Substitutions in a minibinder against a Colwellia WYL domain-containing protein

Target, the WYL domain-containing protein from Colwellia: MPKLELLNAHGLIIRTNSHYLVATKTHSPDVFQLFKLSKILAVSNNLEDNQFCANDIKEYLSSNATGYLLSKKLIKLELLATGPALLIFEEAMLSENQKIDLIENSMVRTAKVKVSVEFTHELVHFLLWFGGYVKVLQPTELIEKIEERKSYLMG

Starting binder: SSSSASAKALRAKFKSPLDYAMALNKAFVIIADDLDEIFEAKKKGLSDEEAQRRIDELKEKFLKKQKDSPQAEGVFNMLAELFKKYYQ

Predicted starting complex, target first:
């Protein structure tokens, strides 16, 4: 039998690549969690009223940048951006702390980009779109996530 | 980084810096090769008038395919400006 969870449903997050239920467990009704819809096998109504959550769902989502974060901490993103990709980073600074350091003696204009950002599914998707124009150097958890997603694109 | 008033106005229409960057990248994938060709030709002597005509033609084709994107014209114009600066 699959594991059964008793949840208080509070909302849905709809994204391009995945959808999430925002809910609390009945034994922890004040702690929001995300449940990936694709991993839910079946749903049944328990006929009990939803338990009140003392914490504001809008503040949870706003404070965590959507509640679909892969980590609640800011990551220190370091990457190499080459040629046309560098134009995007120069125009659309991901944060005011973004730094761009040009690399000397490069056949194609290349820079190291450093920025503190939230670790989100959107960030992973954004970085993947650059293909070979971007090479992520740090952090390891982001590199691993990108490599996981590349298996889908190689197929 | 760009500090022009039009760039600031365009960025402000997006919910986050990442959303803006994604819009630029998505359009970039579609039009960058054509912009490269136009500005390379300009380096080799193509007139400013003919380069602008080709840019305008490219913009028309891009916008025709992007009718569901209300910021598409602003994003196109920003990319064209970025390429112009890159080729200076």
């Amino acid at each position: 039998m699959p594991k059964l969870e008793l949840l208080n449903a509070h909302g849905l997050i709809i994204r391009t690549n995945s959808h999430y239920l925002v809910a609390t467990k009945t034994h922890s009704p004040d702690v929001f969690q995300l449940f990936k819809l694709s991993k839910i096998l079946a749903v049944s109504n328990n006929l009990e009223d939803n338990q009140f959550c003392a914490n504001d769902i809008k503040e949870y989502l706003s404070s965590n940048a959507t509640g679909y974060l892969l980590s609640k901490k800011l990551i220190k993103l370091e990457l190499l951006a080459t040629g046309p990709a560098l134009l995007i980073f120069e125009e659309a600074m991901l944060s005011e702390n973004q730094k761009i350091d040009l690399i000397e003696n490069s056949m194609v204009r290349t820079a190291k980009v450093k920025v503190s950002v939230e670790f989100t599914h959107e960030l992973v998707h954004f970085l993947l779109w650059f293909g070979g124009y971007v090479k992520v150097l740090q952090p390891t958890e982001l590199i691993e996530k990108i490599e996981e997603r590349k298996s889908y694109l190689m197929g | 980084s760009s500090s022009s008033a039009s760039a600031k106005a365009l960025r402000a229409k997006f919910k986050s810096p990442l959303d803006y960057a994604m819009a630029l990248n998505k359009a970039f994938v579609i039009i960058a090769d054509d912009l490269d060709e136009i500005f390379e030709a300009k380096k080799k002597g193509l007139s400013d008038e003919e380069a602008q005509r080709r840019i305008d033609e490219l913009k028309e084709k891009f916008l025709k395919k992007q009718k569901d994107s209300p910021q598409a014209e602003g994003v196109f114009n920003m990319l064209a400006e970025l390429f112009k600066k890159y080729y200076q």

All structures, and all judgments of whether binding rose, fell or held, were computed rather than measured.

1. Against the template, initially the starting binder, Leu18→Lys/Met22→Ile/Phe28→Leu lost on predicted affinity. In the binder's second helix, Leu18 and Met22 had rested on target Phe126, and Phe28 on target Pro84 and Ile88. The candidate could not be placed reliably, but adding a charge and shrinking a ring plausibly weakened this hydrophobic packing.

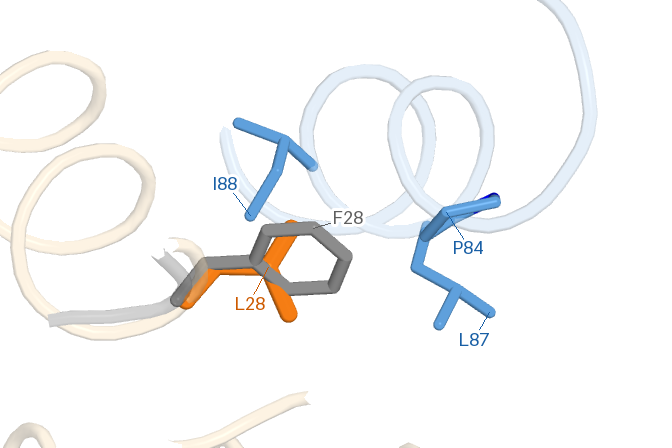
Phe28→Leu overlaid on the earlier pose near target Pro84, Leu87 and Ile88, with the old side chain gray, the new orange and target residues blue. Dashes in these pictures mark polar contacts in a single prediction; the text goes by what most predictions agree on, which may be fewer bonds.

2. Computationally, the binder carrying Tyr20→Phe/Ala21→Val/Phe28→Met bound unfavorably compared with the template. Phenylalanine lacks the hydroxyl with which Tyr20 could hydrogen-bond to target Glu91, valine added bulk against target Phe126, and methionine removed the ring at 28. With the pose uncertain, any of these could have been responsible.

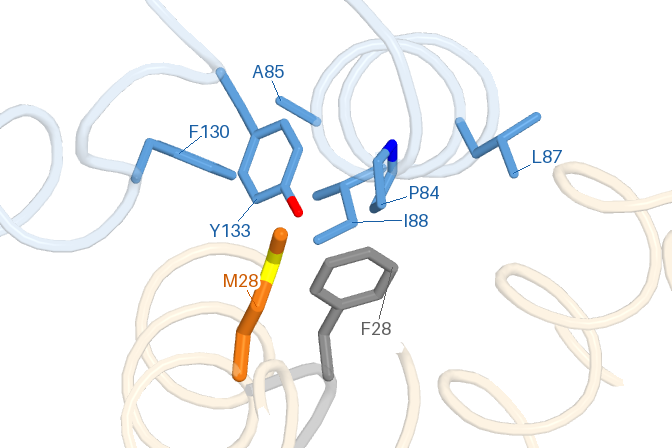
Phe28→Met near target Pro84, Ile88, Phe130 and Tyr133.

3. The Ala5→Ser/Asn25→Gly/Leu46→Glu/Met78→Phe candidate probably bound about as well as the template, which was retained. Binder Ala5 and Leu46 had no stable target contacts, while Met78, in the fourth helix, lay against target Glu91. Asn25 had faced target Phe126, Trp129 and Phe130, and the tie hinted that a small polar residue gained little from those rings, though no dependable pose emerged.

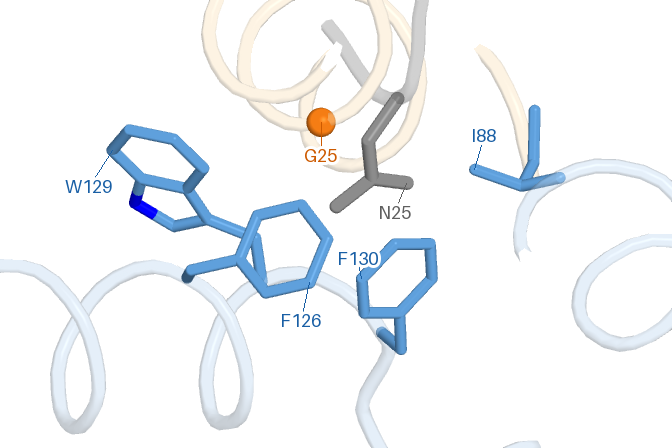
Asn25→Gly near target Phe126, Trp129 and Phe130.

4. My read on Arg11→Met/Leu24→Gln/Phe28→Tyr: probably a loss in affinity. Methionine could not preserve the salt bridge from Arg11, in the binder's first helix, to target Glu91. The other two substitutions put polar groups where the binder had met target Ile88, possibly a further cost, although the new contacts were unresolved.

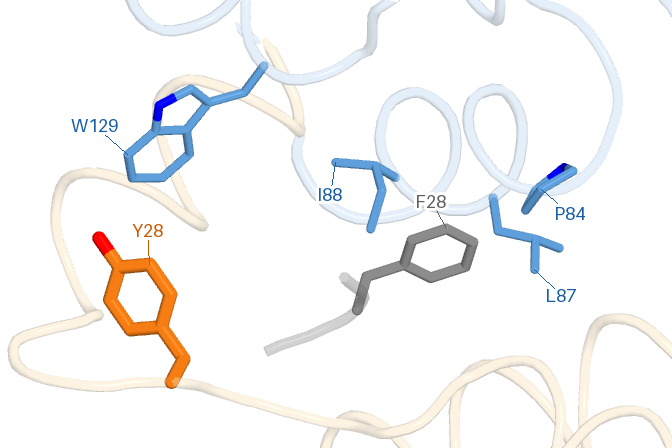
Phe28→Tyr overlaid on the earlier pose near target Pro84, Leu87 and Ile88.

5. For Tyr20→Glu/Leu24→Tyr/Leu82→Ile/Tyr86→Phe, the computed verdict was an impaired binder. Glutamate replaced a hydrogen-bond partner of target Glu91 with a like charge, and Leu24, also touching Glu91, grew bulkier. Binder residues 82 and 86 had both covered target Leu87. I suspected repulsion, but had no trustworthy pose to check.

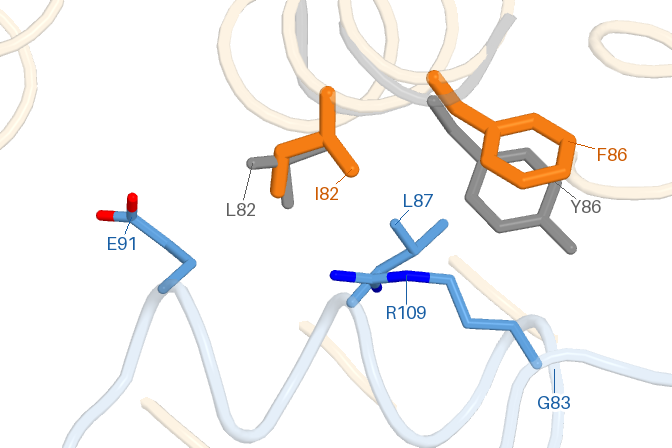
Tyr86→Phe/Leu82→Ile overlaid on the earlier pose near target Leu87, Glu91 and Arg109.

6. Asp36→Glu was evaluated for its effect on binding, and the prediction was favorable, making this the new template. Neither side chain held a steady target contact, so the interface did not explain the gain. Glutamate generally suits helices better than aspartate and may have steadied the binder's second helix.

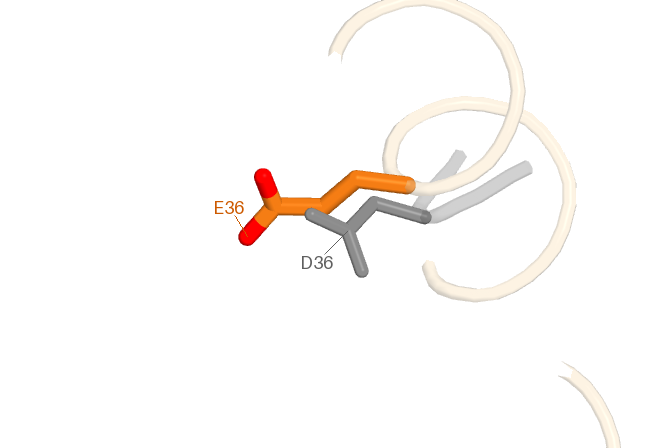
Asp36→Glu, with no target residue close enough to be drawn.

7. Against the template, Tyr20→Phe/Leu24→Met/Asn25→Ser/Lys26→Asn lost heavily on predicted affinity and gave no reliable pose. Binder Asn25 had hydrogen-bonded to the backbone of target Phe126, and Lys26 had lain along target Trp129. Since glycine at 25 had been tolerated, I leaned toward blaming the missing Tyr20 hydroxyl or the combined changes along this helix.

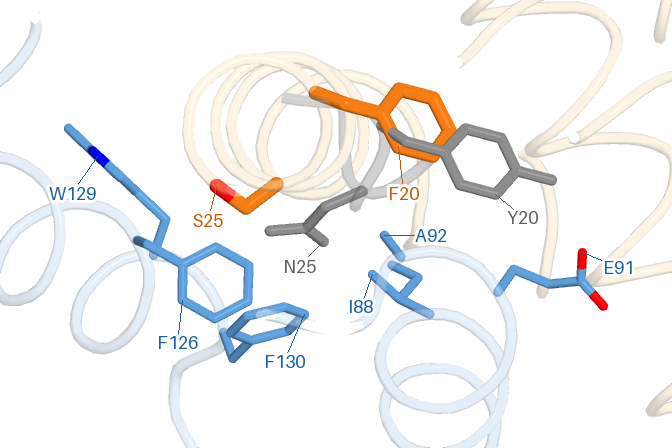
Asn25→Ser/Tyr20→Phe near target Glu91, Ala92, Phe126 and Trp129.

8. Computationally, the binder carrying Tyr86→Met bound less favorably than the template. This lone substitution removed a ring that had leaned on target Leu87 and Arg109. The new pose was uncertain, but a slim, flexible chain presumably covered that surface less well than a broad aromatic one.

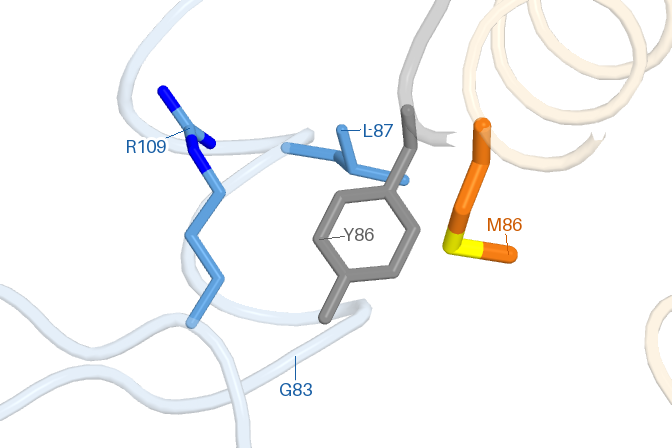
Tyr86→Met near target Gly83, Leu87 and Arg109.

9. The Leu18→Tyr/Leu24→Ile/Phe83→Glu candidate probably bound far worse. Binder Phe83 had sat against target Pro84 and Leu87, nonpolar neighbors poorly suited to a carboxylate. Tyrosine added bulk by target Glu122 and Phe126, and isoleucine changed the branching by target Ile88. Without a credible pose, these effects could not be separated.

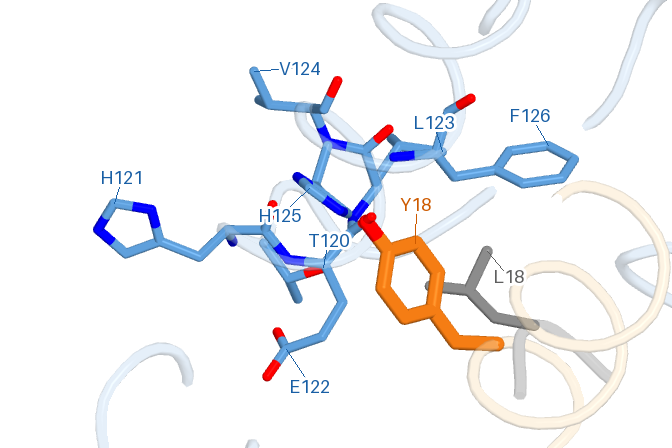
Leu18→Tyr overlaid on the earlier pose near target Glu122, Leu123 and Phe126.

10. My read on Pro17→Asp/Tyr20→Phe/Phe28→Asn/Leu82→Asn: probably a large loss in affinity. Binder Pro17 had touched target Leu94, Phe28 target Pro84, Ile88 and Tyr133, and Leu82 target Leu87. Turning all three polar likely sacrificed hydrophobic burial, on top of losing the Tyr20 hydroxyl. The model found no convincing placement.

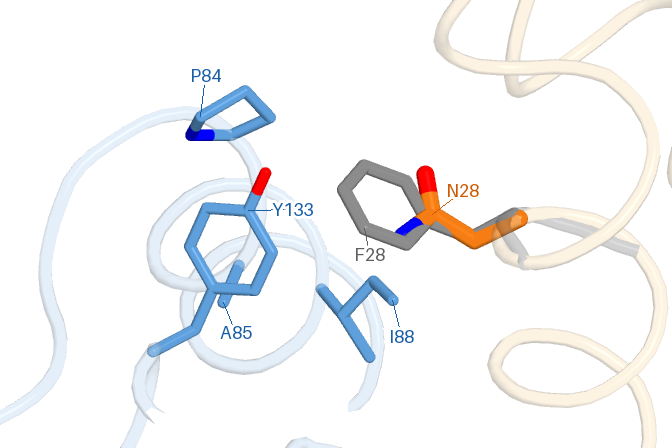
Phe28→Asn overlaid on the earlier pose near target Pro84, Ile88 and Tyr133.

11. For Leu18→Met/Lys26→Arg/Ala32→Lys/Val75→Ile, the computed verdict was an improved binder, and it became the template. Met18 met target Leu94 instead of Glu122 and Phe126. Binder Lys32 reached target Tyr133, which alanine had not, and the inherited Glu36 now hydrogen-bonded to that tyrosine. This extension may have outweighed residue 26 leaving target Trp129, Tyr86 leaving target Arg109, and binder Asp19 nearing the like-charged target Glu122. Ile75 stayed off the interface.

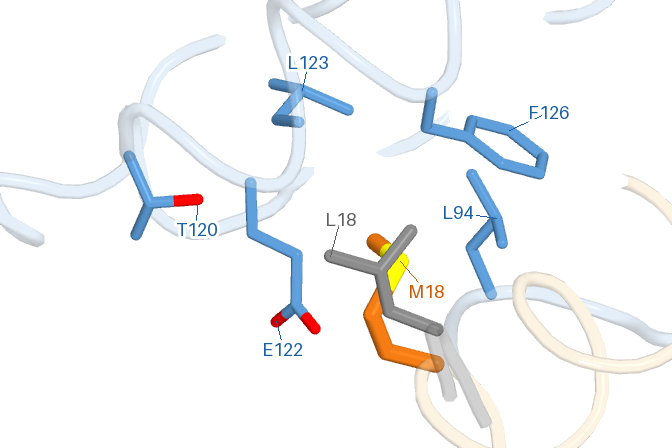
Leu18→Met near target Leu94, Glu122 and Phe126.

12. Asn25→Phe/Lys65→Ile/Tyr86→Trp was evaluated next, and the predicted effect on binding was favorable, so all three were carried forward. Binder Phe25 kept target Phe126 and Phe130 and added Ile88, Phe89 and Leu94, apparently filling a hydrophobic pocket that asparagine had underused. Trp86 extended its coverage from target Gly83, Pro84 and Leu87 to Val108 and Arg109, while Ile65 made no steady contact. The pose shifted: binder Arg26 formed a salt bridge with target Glu122, Asp19 moved clear of that charge, and Met18 largely left target Leu94. Neither ring could be credited alone.

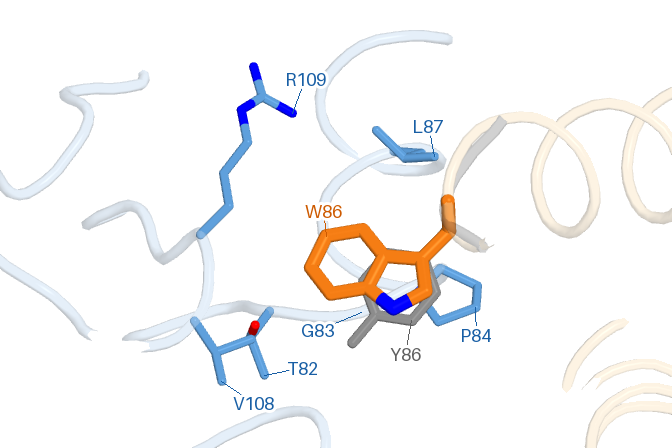
Tyr86→Trp near target Pro84, Leu87, Val108 and Arg109, with the old binder overlaid on the new pose.

13. Against the template, Ala23→Pro/Asp34→Gly/Gln66→Arg/Phe83→Tyr lost by a wide margin on predicted affinity, with no dependable pose. Binder Ala23 had no steady contact, Asp34 and Gln66 only grazed the target, and Phe83 met target Pro84. Those contacts explained little. More likely, proline and glycine destabilized the second helix, which carried most of the interface.

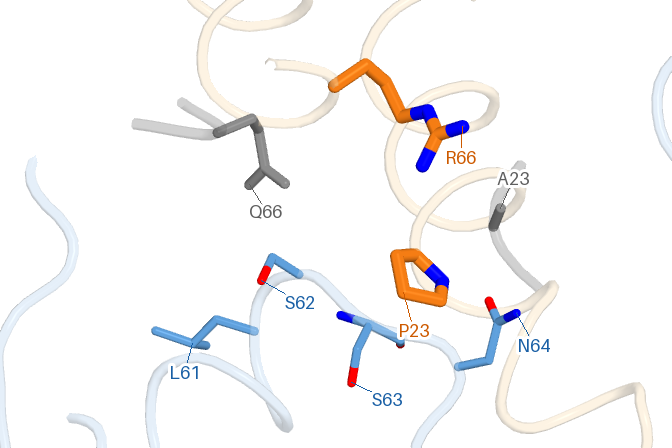
Gln66→Arg/Ala23→Pro overlaid on the earlier pose near target Leu61 and Ser62.

14. Computationally, the binder carrying Ala7→His/Met18→Leu/Ala21→Thr/Leu79→Ile bound favorably compared with the template and replaced it. His7 hydrogen-bonded to target Glu91, which alanine had only brushed, and the restored Leu18 settled against target Leu94. Thr21 widened alanine's contact with target Ala92 to Met93 and Leu94, and hydrogen-bonded to the Met93 backbone, something the earlier valine's side chain could not do. Together, these gains apparently outweighed binder residues 79 and 24 losing touch with target Ile88.

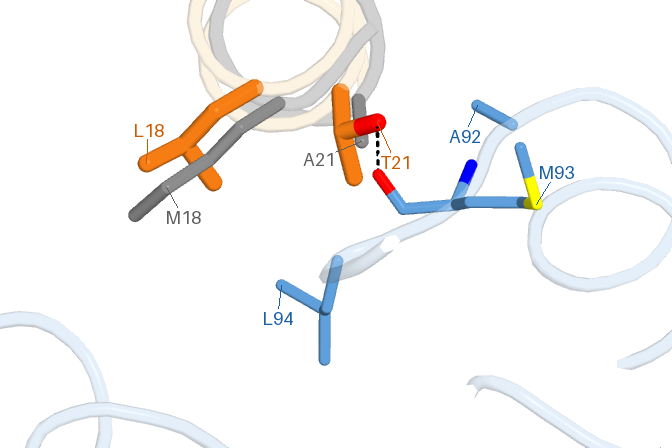
Ala21→Thr/Met18→Leu near target Ala92, Met93 and Leu94.

15. The Leu18→Glu/Arg26→Val/Leu82→Phe/Trp86→Gln candidate probably bound much worse. It put a charge where the binder had met target Leu94, removed the partner of target Glu122, enlarged the residue against target Leu87 and Ile88, and gave up the broad tryptophan ring. Each was a plausible cost, but the pose was too uncertain to choose among them.

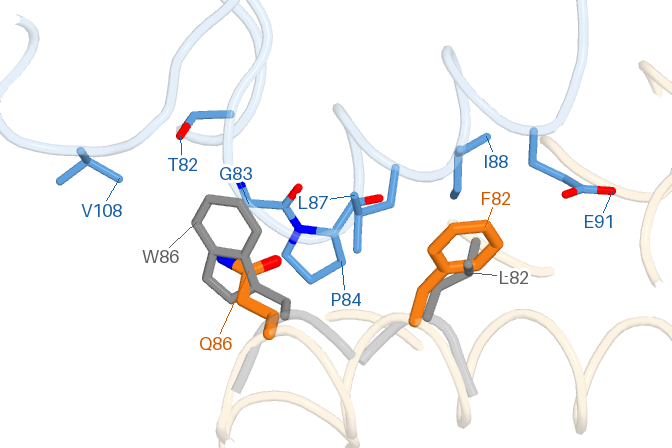
Trp86→Gln/Leu82→Phe overlaid on the earlier pose near target Pro84, Leu87, Ile88 and Val108.

16. My read on Arg11→Lys/Tyr20→Phe/Phe28→Ile/Met78→Trp: probably a steep drop in affinity. Binder Arg11, Tyr20 and Met78 had all met target Glu91, with arginine engaging both its side chain and backbone. Lysine kept the charge but offered less reach. Isoleucine seemed too small to replace Phe28, which had spanned target Pro84, Ala85, Ile88, Phe130 and Tyr133. No reliable pose was available to confirm this.

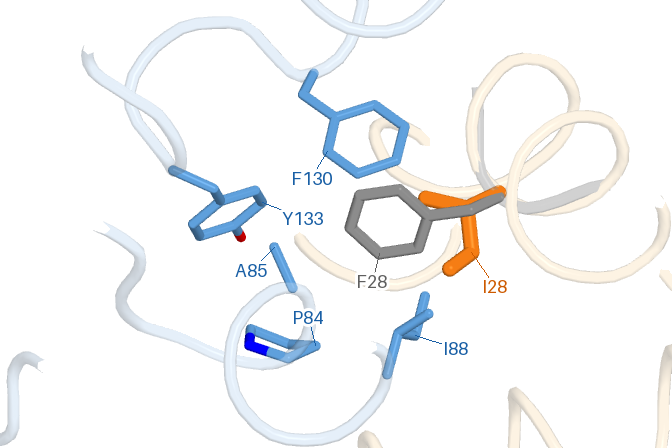
Phe28→Ile overlaid on the earlier pose near target Pro84, Ile88, Phe130 and Tyr133.

Candidate 14 was the best overall, with a confidently modelled interface and far better predicted binding than the start. Its net substitutions were Ala7→His/Ala21→Thr/Asn25→Phe/Lys26→Arg/Ala32→Lys/Asp36→Glu/Lys65→Ile/Val75→Ile/Leu79→Ile/Tyr86→Trp.

Final binder: SSSSASHKALRAKFKSPLDYTMALFRAFVIIKDDLEEIFEAKKKGLSDEEAQRRIDELKEKFLKIQKDSPQAEGIFNMIAELFKKWYQ

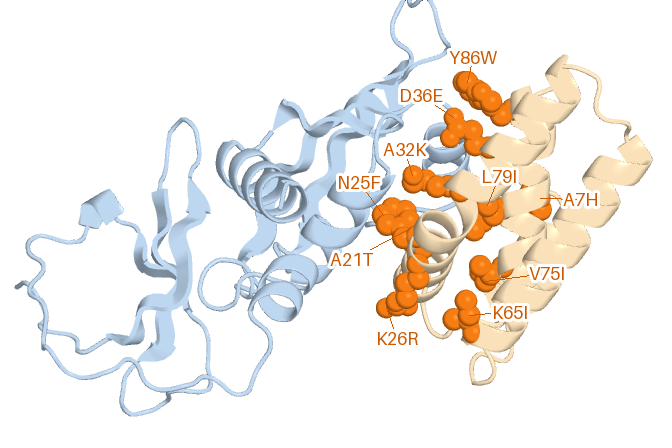
The final complex, with the target pale blue, the binder pale orange and side chains that differ from the start as orange spheres.

The predictions favored a hydrophobic center: binder Phe25 and Phe28 around target Ile88 and Phe130, Met22 and Val29 on target Phe126, and Leu18 on target Leu94. From the fourth helix, they favored nonpolar Leu82 and Phe83 over target Leu87 and Pro84, and a large aromatic at 86 reaching target Val108 and Arg109.

Around that center, they favored matched polar partners: binder His7, Arg11 and Tyr20 for target Glu91, Thr21 for the target Met93 backbone, Arg26 for target Glu122, and Lys32 and Glu36 by target Tyr133.

They disfavored charges at binder positions 18 and 83, asparagine at 82, methionine at 86, and proline within the second helix. Every candidate that replaced Tyr20 or Phe28 was also predicted to bind worse. Only Asp36→Glu and Tyr86→Met were tried alone, so the other preferences remained inferences from combined substitutions.